Antibody replacements at the interface with a CRM domain

The target is a CRM domain-containing protein from Zetaproteobacteria.

Target sequence: MALSSKERKELKARAHHLKPVIRIGQKGITENLVLETEQALDTHELIKVHIAGENGSECKASGLELARQSHAEVVDHIGKTTILYRKQQTQS

Starting antibody Fv, numbered sequentially along each chain: VH: EVQLQESGAELMKPGASVKISCKATGYIPNARLYEWIKQRPGHSLEWIGEISYHRGWIYYNEKVKGKVTFTADASSNTAYMQLSSLTSEDSAVYYCARNSLDDTYWGQGTTLTVSS VL: DIELTQSPATLSVTPGDSVSLSCRASQSLDDELHWYQQKSHESPRLLIKYLTLLQSGIPSRFSGSGSGTDFTLSINSVETEDFGVYFCQQIEEKPFTFGGGTKLDIK

Here is the predicted structure of the unmutated complex.
């Protein structure tokens, strides 16, 4: 479900104060990193991801790919940082 | 060497069901998300949907809802797609795929022919 | 569903020509577009991810560009091994639709 413009703005504001809890390192996106990211999203819903690298386009692609693998929405990309969001899904 | 191996070609009657398998051989990093793609002869590629093994998250293209069922066995690195109530419209090549930033894997395709 | 319209449907060229293949989306995309090549009787081959990221093993004569709703796959100095059908795919929102394809034929 896509985020509305209002939802996205609110999430960006909340994300400004977050510290990264997930880091994409030189090994890229590993199975364990996806698991950690999913667990972080389960706990926090909104997380900040730091991406190692010097190429901005590759860093953005890494953030988009982690979102895809973790079933998360991308809220924003700023430099080497990607903001991910996944609202908790209840089975009720 | 990493490969996605699909089950062999199938010739089926209308109304039957078929189950296509896609087995990953070798180690595939991030092998948790598999996609299925349909291609009718002379037509473009059609994204059927995806399955995430460990979470059991599944998405079906609305156009195939009720026709297709995805399952998977994480211990054997095998994904399955079952098609039910077959019609001639289901005749196509079916691909399984695993595409990520650092790797790209496609099965060889499974040709399904449904004829009366 | 996001619709992708590829043009032209067929393009006939001589090896050495430079070509551009168009993919137009029914709504704006944010770099979430991939390009594939498919030769007869083969599985599709991924060329470019996320608009501009050239995949390993793909010749540098291939490049992707565009923004908003208009995207382009460029092939600088076409070689005989390049003929086949080219597809764009959006991954902005599910279902991840493909374009209708552009067939690149040798003249």
């Amino acid at each position: 479900m896509a985020l509305s413009s209002k939802e996205r703005k609110e999430l960006k504001a909340r994300a400004h104060h977050l510290k990264p809890v997930i880091r994409i390192g030189q090994k890229g996106i590993t199975e364990n990193l996806v698991l950690e990211t999913e667990q972080a999203l389960d706990t926090h819903e909104l997380i900040k991801v730091h991406i190692a690298g010097e190429n901005g386009s590759e860093c953005k692609a890494s953030g988009l790919e982690l979102a895809r693998q973790s079933h998360a929405e991308v809220v924003d990309h700023i430099g080497k940082t990607t903001i991910l969001y996944r609202k908790q899904q209840t089975q009720s | 060497e990493v490969q996605l191996q699909e089950s062999g070609a199938e010739l089926m009657k209308p109304g039957a069901s078929v189950k296509i398998s896609c087995k990953a051989t070798g180690y595939i990093p991030n092998a948790r998300l598999y996609e299925w793609i349909k291609q009718r002869p002379g037509h473009s590629l059609e994204w059927i949907g995806e399955i995430s093994y460990h979470r059991g998250w599944i998405y079906y293209n609305e156009k195939v809802k009720g026709k297709v069922t995805f399952t998977a066995d994480a211990s054997s690195n095998t994904a399955y797609m079952q098609l039910s109530s077959l019609t001639s419209e289901d005749s196509a090549v079916y691909y399984c795929a695993r595409n990520s930033l650092d790797d790209t894997y496609w099965g060889q395709g499974t040709t399904l022919t449904v004829s009366s | 569903d996001i619709e992708l319209t590829q043009s032209p449907a067929t393009l006939s060229v001589t090896p050495g020509d430079s070509v551009s293949l168009s993919c137009r989306a029914s709504q704006s995309l944010d770099d979430e577009l991939h390009w594939y090549q498919q030769k007869s009787h083969e599985s599709p081959r991924l060329l470019i991810k996320y608009l501009t990221l050239l995949q390993s093993g793909i010749p540098s004569r291939f490049s992707g560009s565009g923004s908003g709703t208009d995207f382009t796959l460029s092939i600088n100095s076409v070689e005989t091994e390049d003929f086949g059908v080219y597809f764009c795919q959006q991954i902005e929102e599910k279902p991840f639709t493909f374009g209708g394809g552009t067939k690149l034929d040798i003249k």

Every structure described here, and every gain, loss or lack of change, comes from computation and not from measurement.

1. The first mutant is heavy Leu33Gly/Asp102Gln. In the starting design, which serves as the template, Leu33 packs against target Arg68 and Gln69, while Asp102 has no stable contact. The predicted effect is strongly negative. No reliable binding mode emerges. Removing the leucine side chain may leave a hole in the interface, but the second replacement could also contribute.

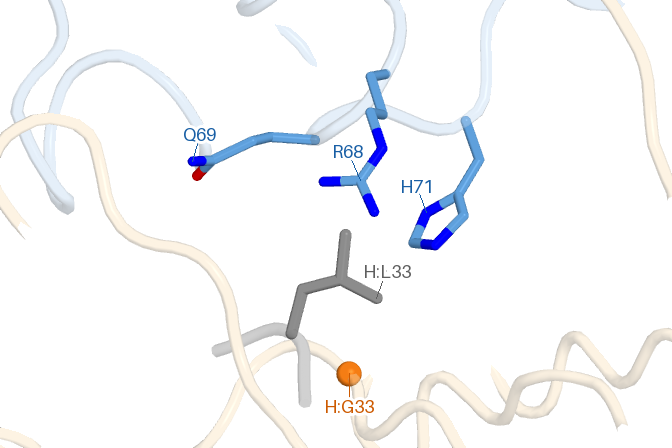
Heavy Leu33Gly beside target Arg68, Gln69 and His71, with the old side chain in gray, the new residue in orange and target residues in blue. Throughout, dashed lines are the polar contacts of just the one model drawn; the text goes by what most predictions agree on, which may be fewer bonds.

2. Heavy Arg55Leu/Leu101Phe replaces an arginine that forms salt bridges with target Glu38 and Asp42, close to the like-charged Arg86, and a leucine that lies against target Ala61, Ser62 and Glu65. The mutant is predicted to bind more weakly. Leu55 still touches Glu38 but cannot pair with its charge, and Phe101 shifts toward target Ile29, Thr30, Val34 and Gln69. The missing salt bridges are a plausible cause.

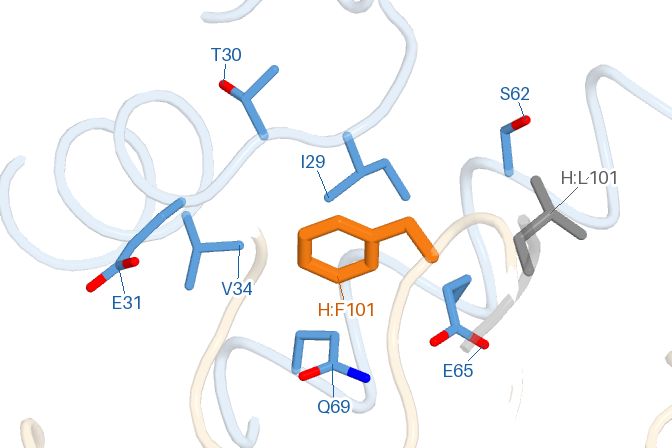
Heavy Leu101Phe with target Ile29, Thr30, Glu31, Val34, Ser62, Glu65 and Gln69.

3. Heavy Asn30Gly is combined with light Phe96Tyr. Asn30 hydrogen-bonds to the backbone of target Ile29 and Thr30, and Phe96 rests on target Arg68. The pair is predicted to be neutral. Gly30 only grazes the target, while Tyr96 keeps an aromatic ring against Arg68. The asparagine's hydrogen bonds seem dispensable, perhaps because water can take their place.

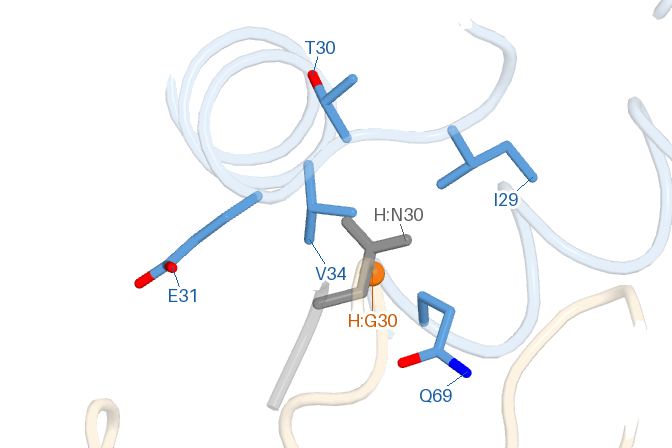
Heavy Asn30Gly with target Ile29, Thr30, Glu31, Val34 and Gln69.

4. Heavy Leu33His/light Phe96Lys alters two hydrophobic residues that both contact target Arg68. A large predicted loss follows, and the antibody cannot be placed with confidence. Lysine would bring a positive charge up to the arginine, and histidine is more polar than leucine and differently shaped. Either could be responsible.

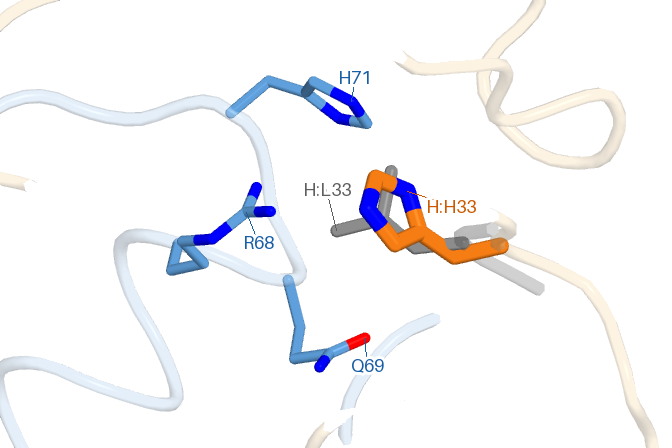
Heavy Leu33His laid onto the template's pose, with target Arg68, Gln69 and His71.

5. Light Glu32Ile replaces an acidic residue that packs on target Leu64. Predicted binding is essentially unchanged. Ile32 touches the same leucine, and a few contacts come and go elsewhere. A more hydrophobic partner for Leu64 apparently offers no net advantage here.

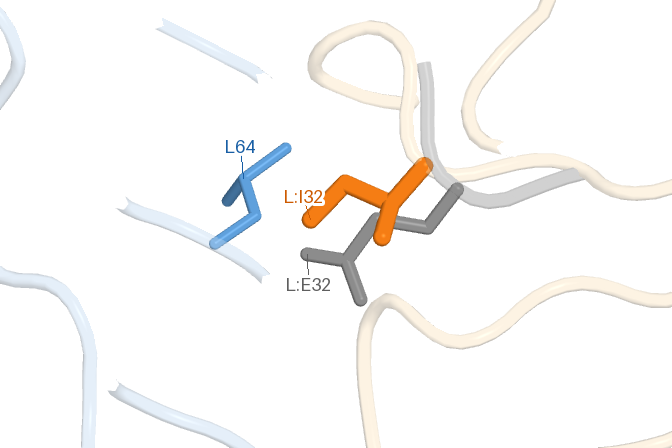
Light Glu32Ile with target Leu64.

6. In heavy Leu33Tyr/Ser100Pro, the replaced leucine sits on target Arg68 and Gln69, and the serine only brushes target Glu65. The combination is predicted to be deleterious. Tyr33 hydrogen-bonds to target Arg68 and His71, and Pro100 stays at the margin, but heavy Leu101 loses its packing on target Ala61 and Ser62. The larger ring or the rigid proline may unsettle the third heavy-chain loop, outweighing the new bonds.

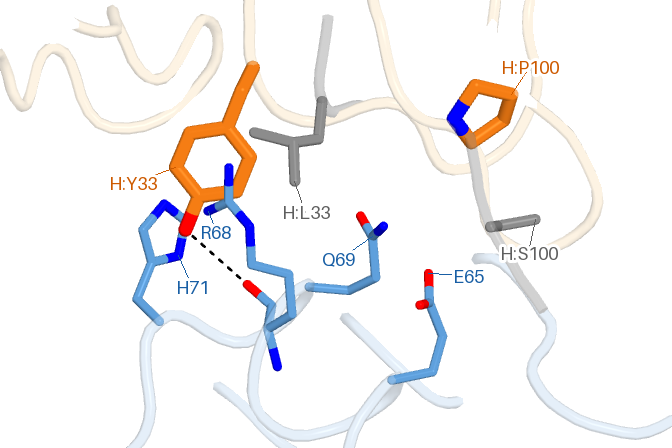
Heavy Leu33Tyr/Ser100Pro with target Glu65, Arg68, Gln69 and His71.

7. Light Asp31Val replaces an aspartate that both packs on target Lys60 and forms a salt bridge with it. The predicted effect is positive, and this mutant becomes the template. Val31 keeps the packing without the charge pair. Since light Asp30 already offers Lys60 an acid, a second may be redundant, and valine may suit the lysine's hydrocarbon stem better.

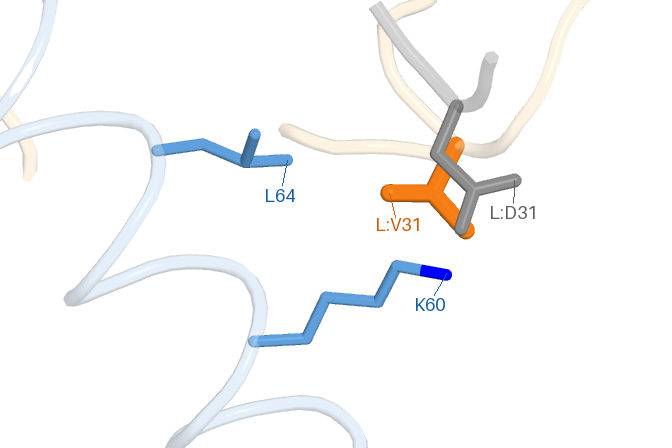
Light Asp31Val with target Lys60 and Leu64.

8. The next mutant is heavy Asn30Phe/Leu101Phe. In the new template, Asn30 lies against target Glu31, and Leu101 against target Ser62 and Glu65. Neither gain nor loss is predicted. Phe30 packs on target Glu31 and Leu35 and makes a backbone hydrogen bond to Glu31, while Phe101 moves to target Ile29, Thr30, Glu31, Val34 and Gln69. The new packing may merely offset the old. Tolerance of Phe101 here hints that Arg55Leu was the costly replacement in mutant 2.

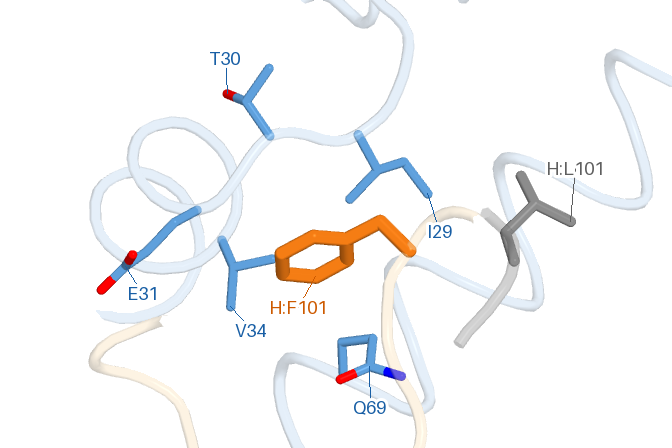
Heavy Leu101Phe with the template laid onto the new pose, showing target Ile29, Thr30, Glu31, Val34 and Gln69.

9. Heavy Glu50Ser/Ser52Leu changes a glutamate salt-bridged to target Arg68 and a serine that touches target His71. The mutant is predicted to bind much more weakly, and no dependable complex is obtained. Serine cannot balance the arginine's charge, and leucine may be too bulky for the space beside His71.

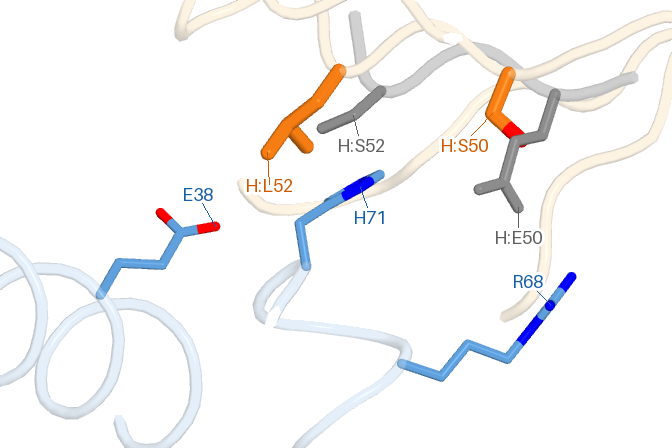
Heavy Glu50Ser/Ser52Leu with target Glu38, Arg68 and His71.

10. Light Tyr50Gly removes a ring that packs on target Ala61 and Leu64 and a hydroxyl that hydrogen-bonds to target Glu65. This is predicted to be strongly deleterious. Gly50 makes no lasting contact, light Asp30 and Val31 lose target Lys60, and light Glu32 gives way to Val31 at Leu64. The tyrosine probably anchors this part of the light chain on the target helix.

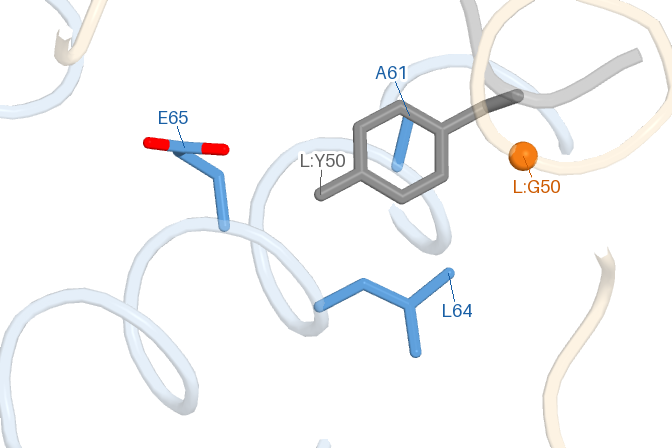
Light Tyr50Gly with target Ala61, Leu64 and Glu65.

11. Heavy Glu50Gln is paired with light Thr52Ala. The glutamate is a salt-bridge partner of target Arg68, whereas the threonine scarcely reaches target Ser57. The result is a predicted loss. Gln50 only skims target His71, Ala52 has no stable contact, and both heavy Leu33 and light Phe96 come away from Arg68. Glutamine has nearly the shape of glutamate, so the charge may be what holds the arginine in place, although the replacement is not tested alone.

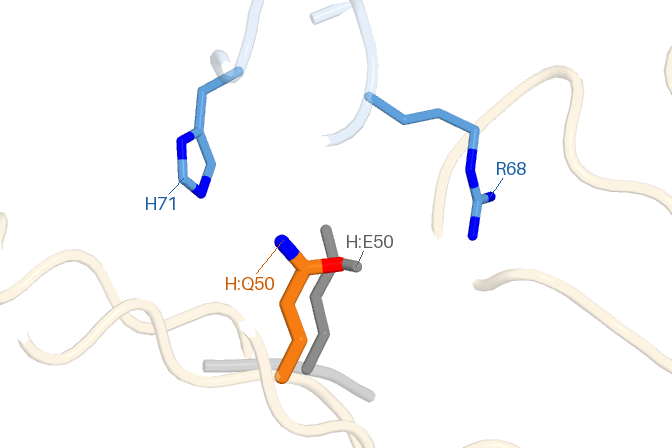
Heavy Glu50Gln with target Arg68 and His71.

12. Heavy Glu50Met/Ser52Gly returns to the residues that meet target Arg68 and His71. The predicted effect is negative and large, with no trustworthy pose. Because shrinking heavy residue 52 fares as poorly as enlarging it did in mutant 9, the shared loss of the glutamate is the simplest explanation. A need for serine itself remains possible.

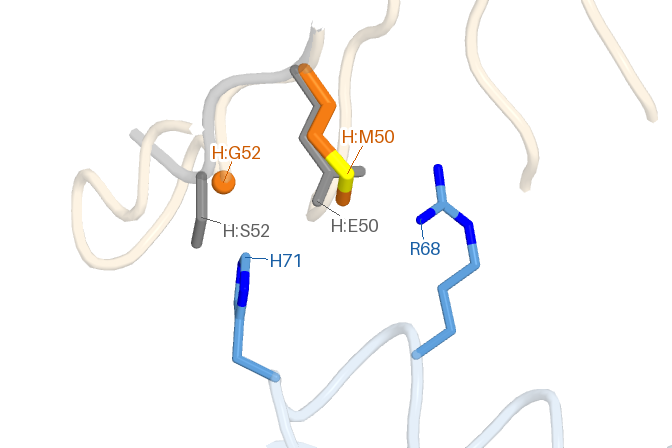
Heavy Glu50Met/Ser52Gly laid onto the template's pose, with target Arg68 and His71.

13. Heavy Asn30Gly is now tried alone, at a residue that packs on target Glu31 in the template. It is predicted to be neutral. Gly30 keeps only a faint contact with Glu31, and heavy Leu33 slips off target Gln69. In agreement with mutants 3 and 8, the side chain at heavy position 30 seems to matter little.

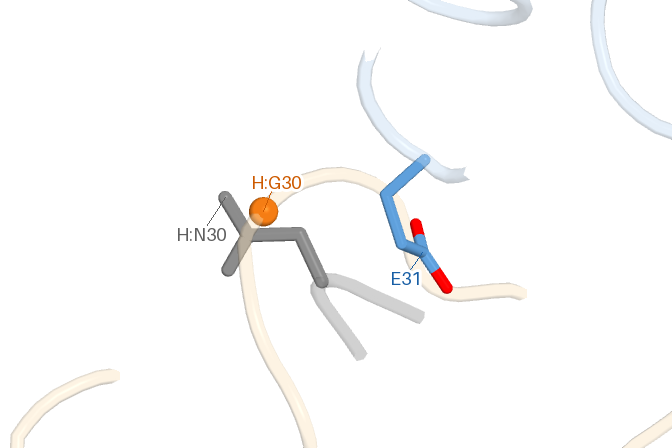
Heavy Asn30Gly with target Glu31.

14. Light Glu32Arg/Glu93Gln replaces one glutamate lying against target Leu64 and another with no stable target contact. The mutant is predicted to bind more tightly and becomes the template, with Val31 retained. Arg32 still packs on Leu64 and Gln93 remains out of contact, so the contacts do not explain the gain. A less negative light chain may help, though removing the charge at position 32 alone was neutral in mutant 5. Neither replacement can be credited separately.

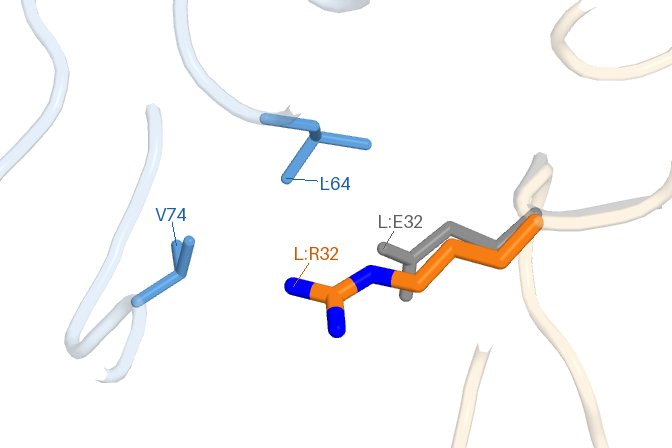
Light Glu32Arg with target Leu64 and Val74.

15. Light Tyr50Arg replaces the tyrosine that covers target Ala61, Leu64 and Glu65 and hydrogen-bonds to the last of these. The predicted loss is large, and the binding mode becomes uncertain. Although arginine could in principle pair with Glu65, it fails as glycine did, suggesting that this patch calls for a flat aromatic ring.

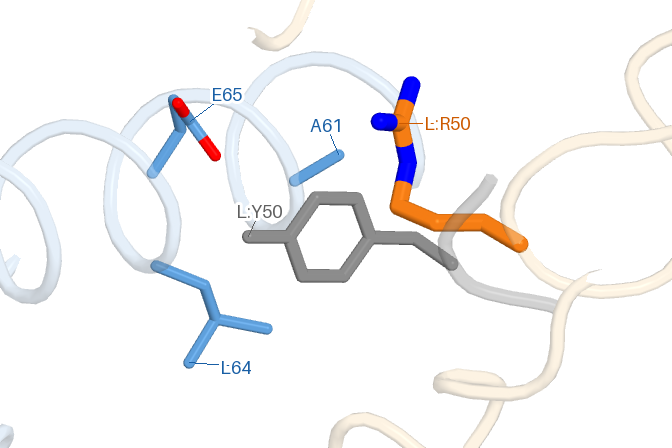
Light Tyr50Arg with target Ala61, Leu64 and Glu65.

16. The next mutant is heavy Leu33Asn/Glu35Trp. In the template, Leu33 packs on target Arg68, Gln69 and His71, with a backbone hydrogen bond to Gln69, and Glu35 forms a salt bridge with Arg68. Weaker binding is predicted. Asn33 hydrogen-bonds to His71, Trp35 hardly meets Arg68, and heavy Glu50 loses its salt bridge too. The arginine is left with neither of its acidic partners nor its leucine cover, which probably accounts for the decline.

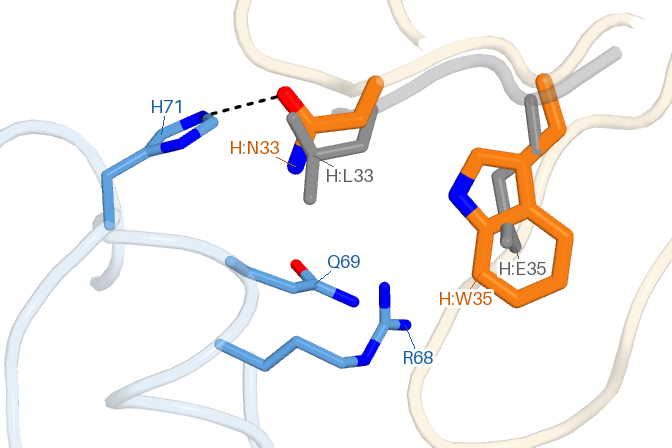
Heavy Leu33Asn/Glu35Trp with target Arg68, Gln69 and His71.

17. Heavy Pro29Gln/Arg32Met changes a proline packed on target Glu31 and an arginine hydrogen-bonded to the backbone of target Ile29. The predicted effect is negligible. Gln29 makes a main-chain hydrogen bond with Glu31, and Met32 packs on target Glu31 and Val34, with a backbone hydrogen bond to target Gln69. Target Arg68 loses heavy Glu50 and light Phe96 but gains a backbone hydrogen bond from heavy Asn99. These changes may cancel, so the Glu50 salt bridge does not appear essential in every pose.

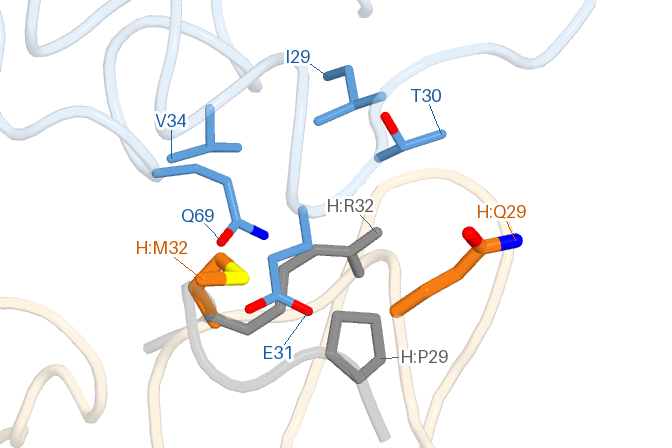
Heavy Pro29Gln/Arg32Met with target Ile29, Thr30, Glu31, Val34 and Gln69.

The best design is mutant 14, which carries light Asp31Val/Glu32Arg/Glu93Gln and the original heavy chain. Its modelled interface is confident, and its predicted gain over the starting design is large.

Final sequence: VH: EVQLQESGAELMKPGASVKISCKATGYIPNARLYEWIKQRPGHSLEWIGEISYHRGWIYYNEKVKGKVTFTADASSNTAYMQLSSLTSEDSAVYYCARNSLDDTYWGQGTTLTVSS VL: DIELTQSPATLSVTPGDSVSLSCRASQSLDVRLHWYQQKSHESPRLLIKYLTLLQSGIPSRFSGSGSGTDFTLSINSVETEDFGVYFCQQIEQKPFTFGGGTKLDIK

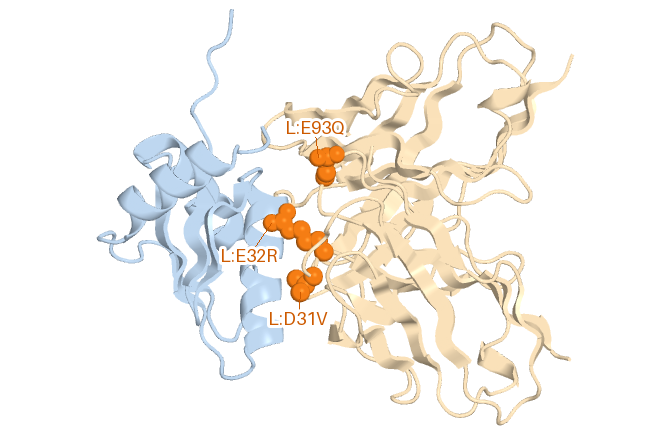
The final complex, with the target in pale blue, the antibody in pale orange and side chains that differ from the start as orange spheres.

The predictions favor a binder that surrounds target Arg68 with acids at heavy positions 35 and 50, a leucine at heavy 33 and an aromatic ring at light 96. They also favor heavy Arg55 facing target Glu38 and Asp42. The evidence for these positions comes from paired replacements. The clearest single preference is for tyrosine at light 50, lying across target Ala61, Leu64 and Glu65.

Near target Lys60, valine is preferred to aspartate at light 31, with light Asp30 keeping the salt bridge, and light Arg32 and Gln93 are favored as a pair. Heavy positions 29, 30, 32 and 101 appear more permissive, with no net gain from the alternatives tried. The predictions argue against removing the acids around Arg68, placing a lysine beside it, trading heavy Leu33 for a tiny or polar residue, or giving up the ring at light 50.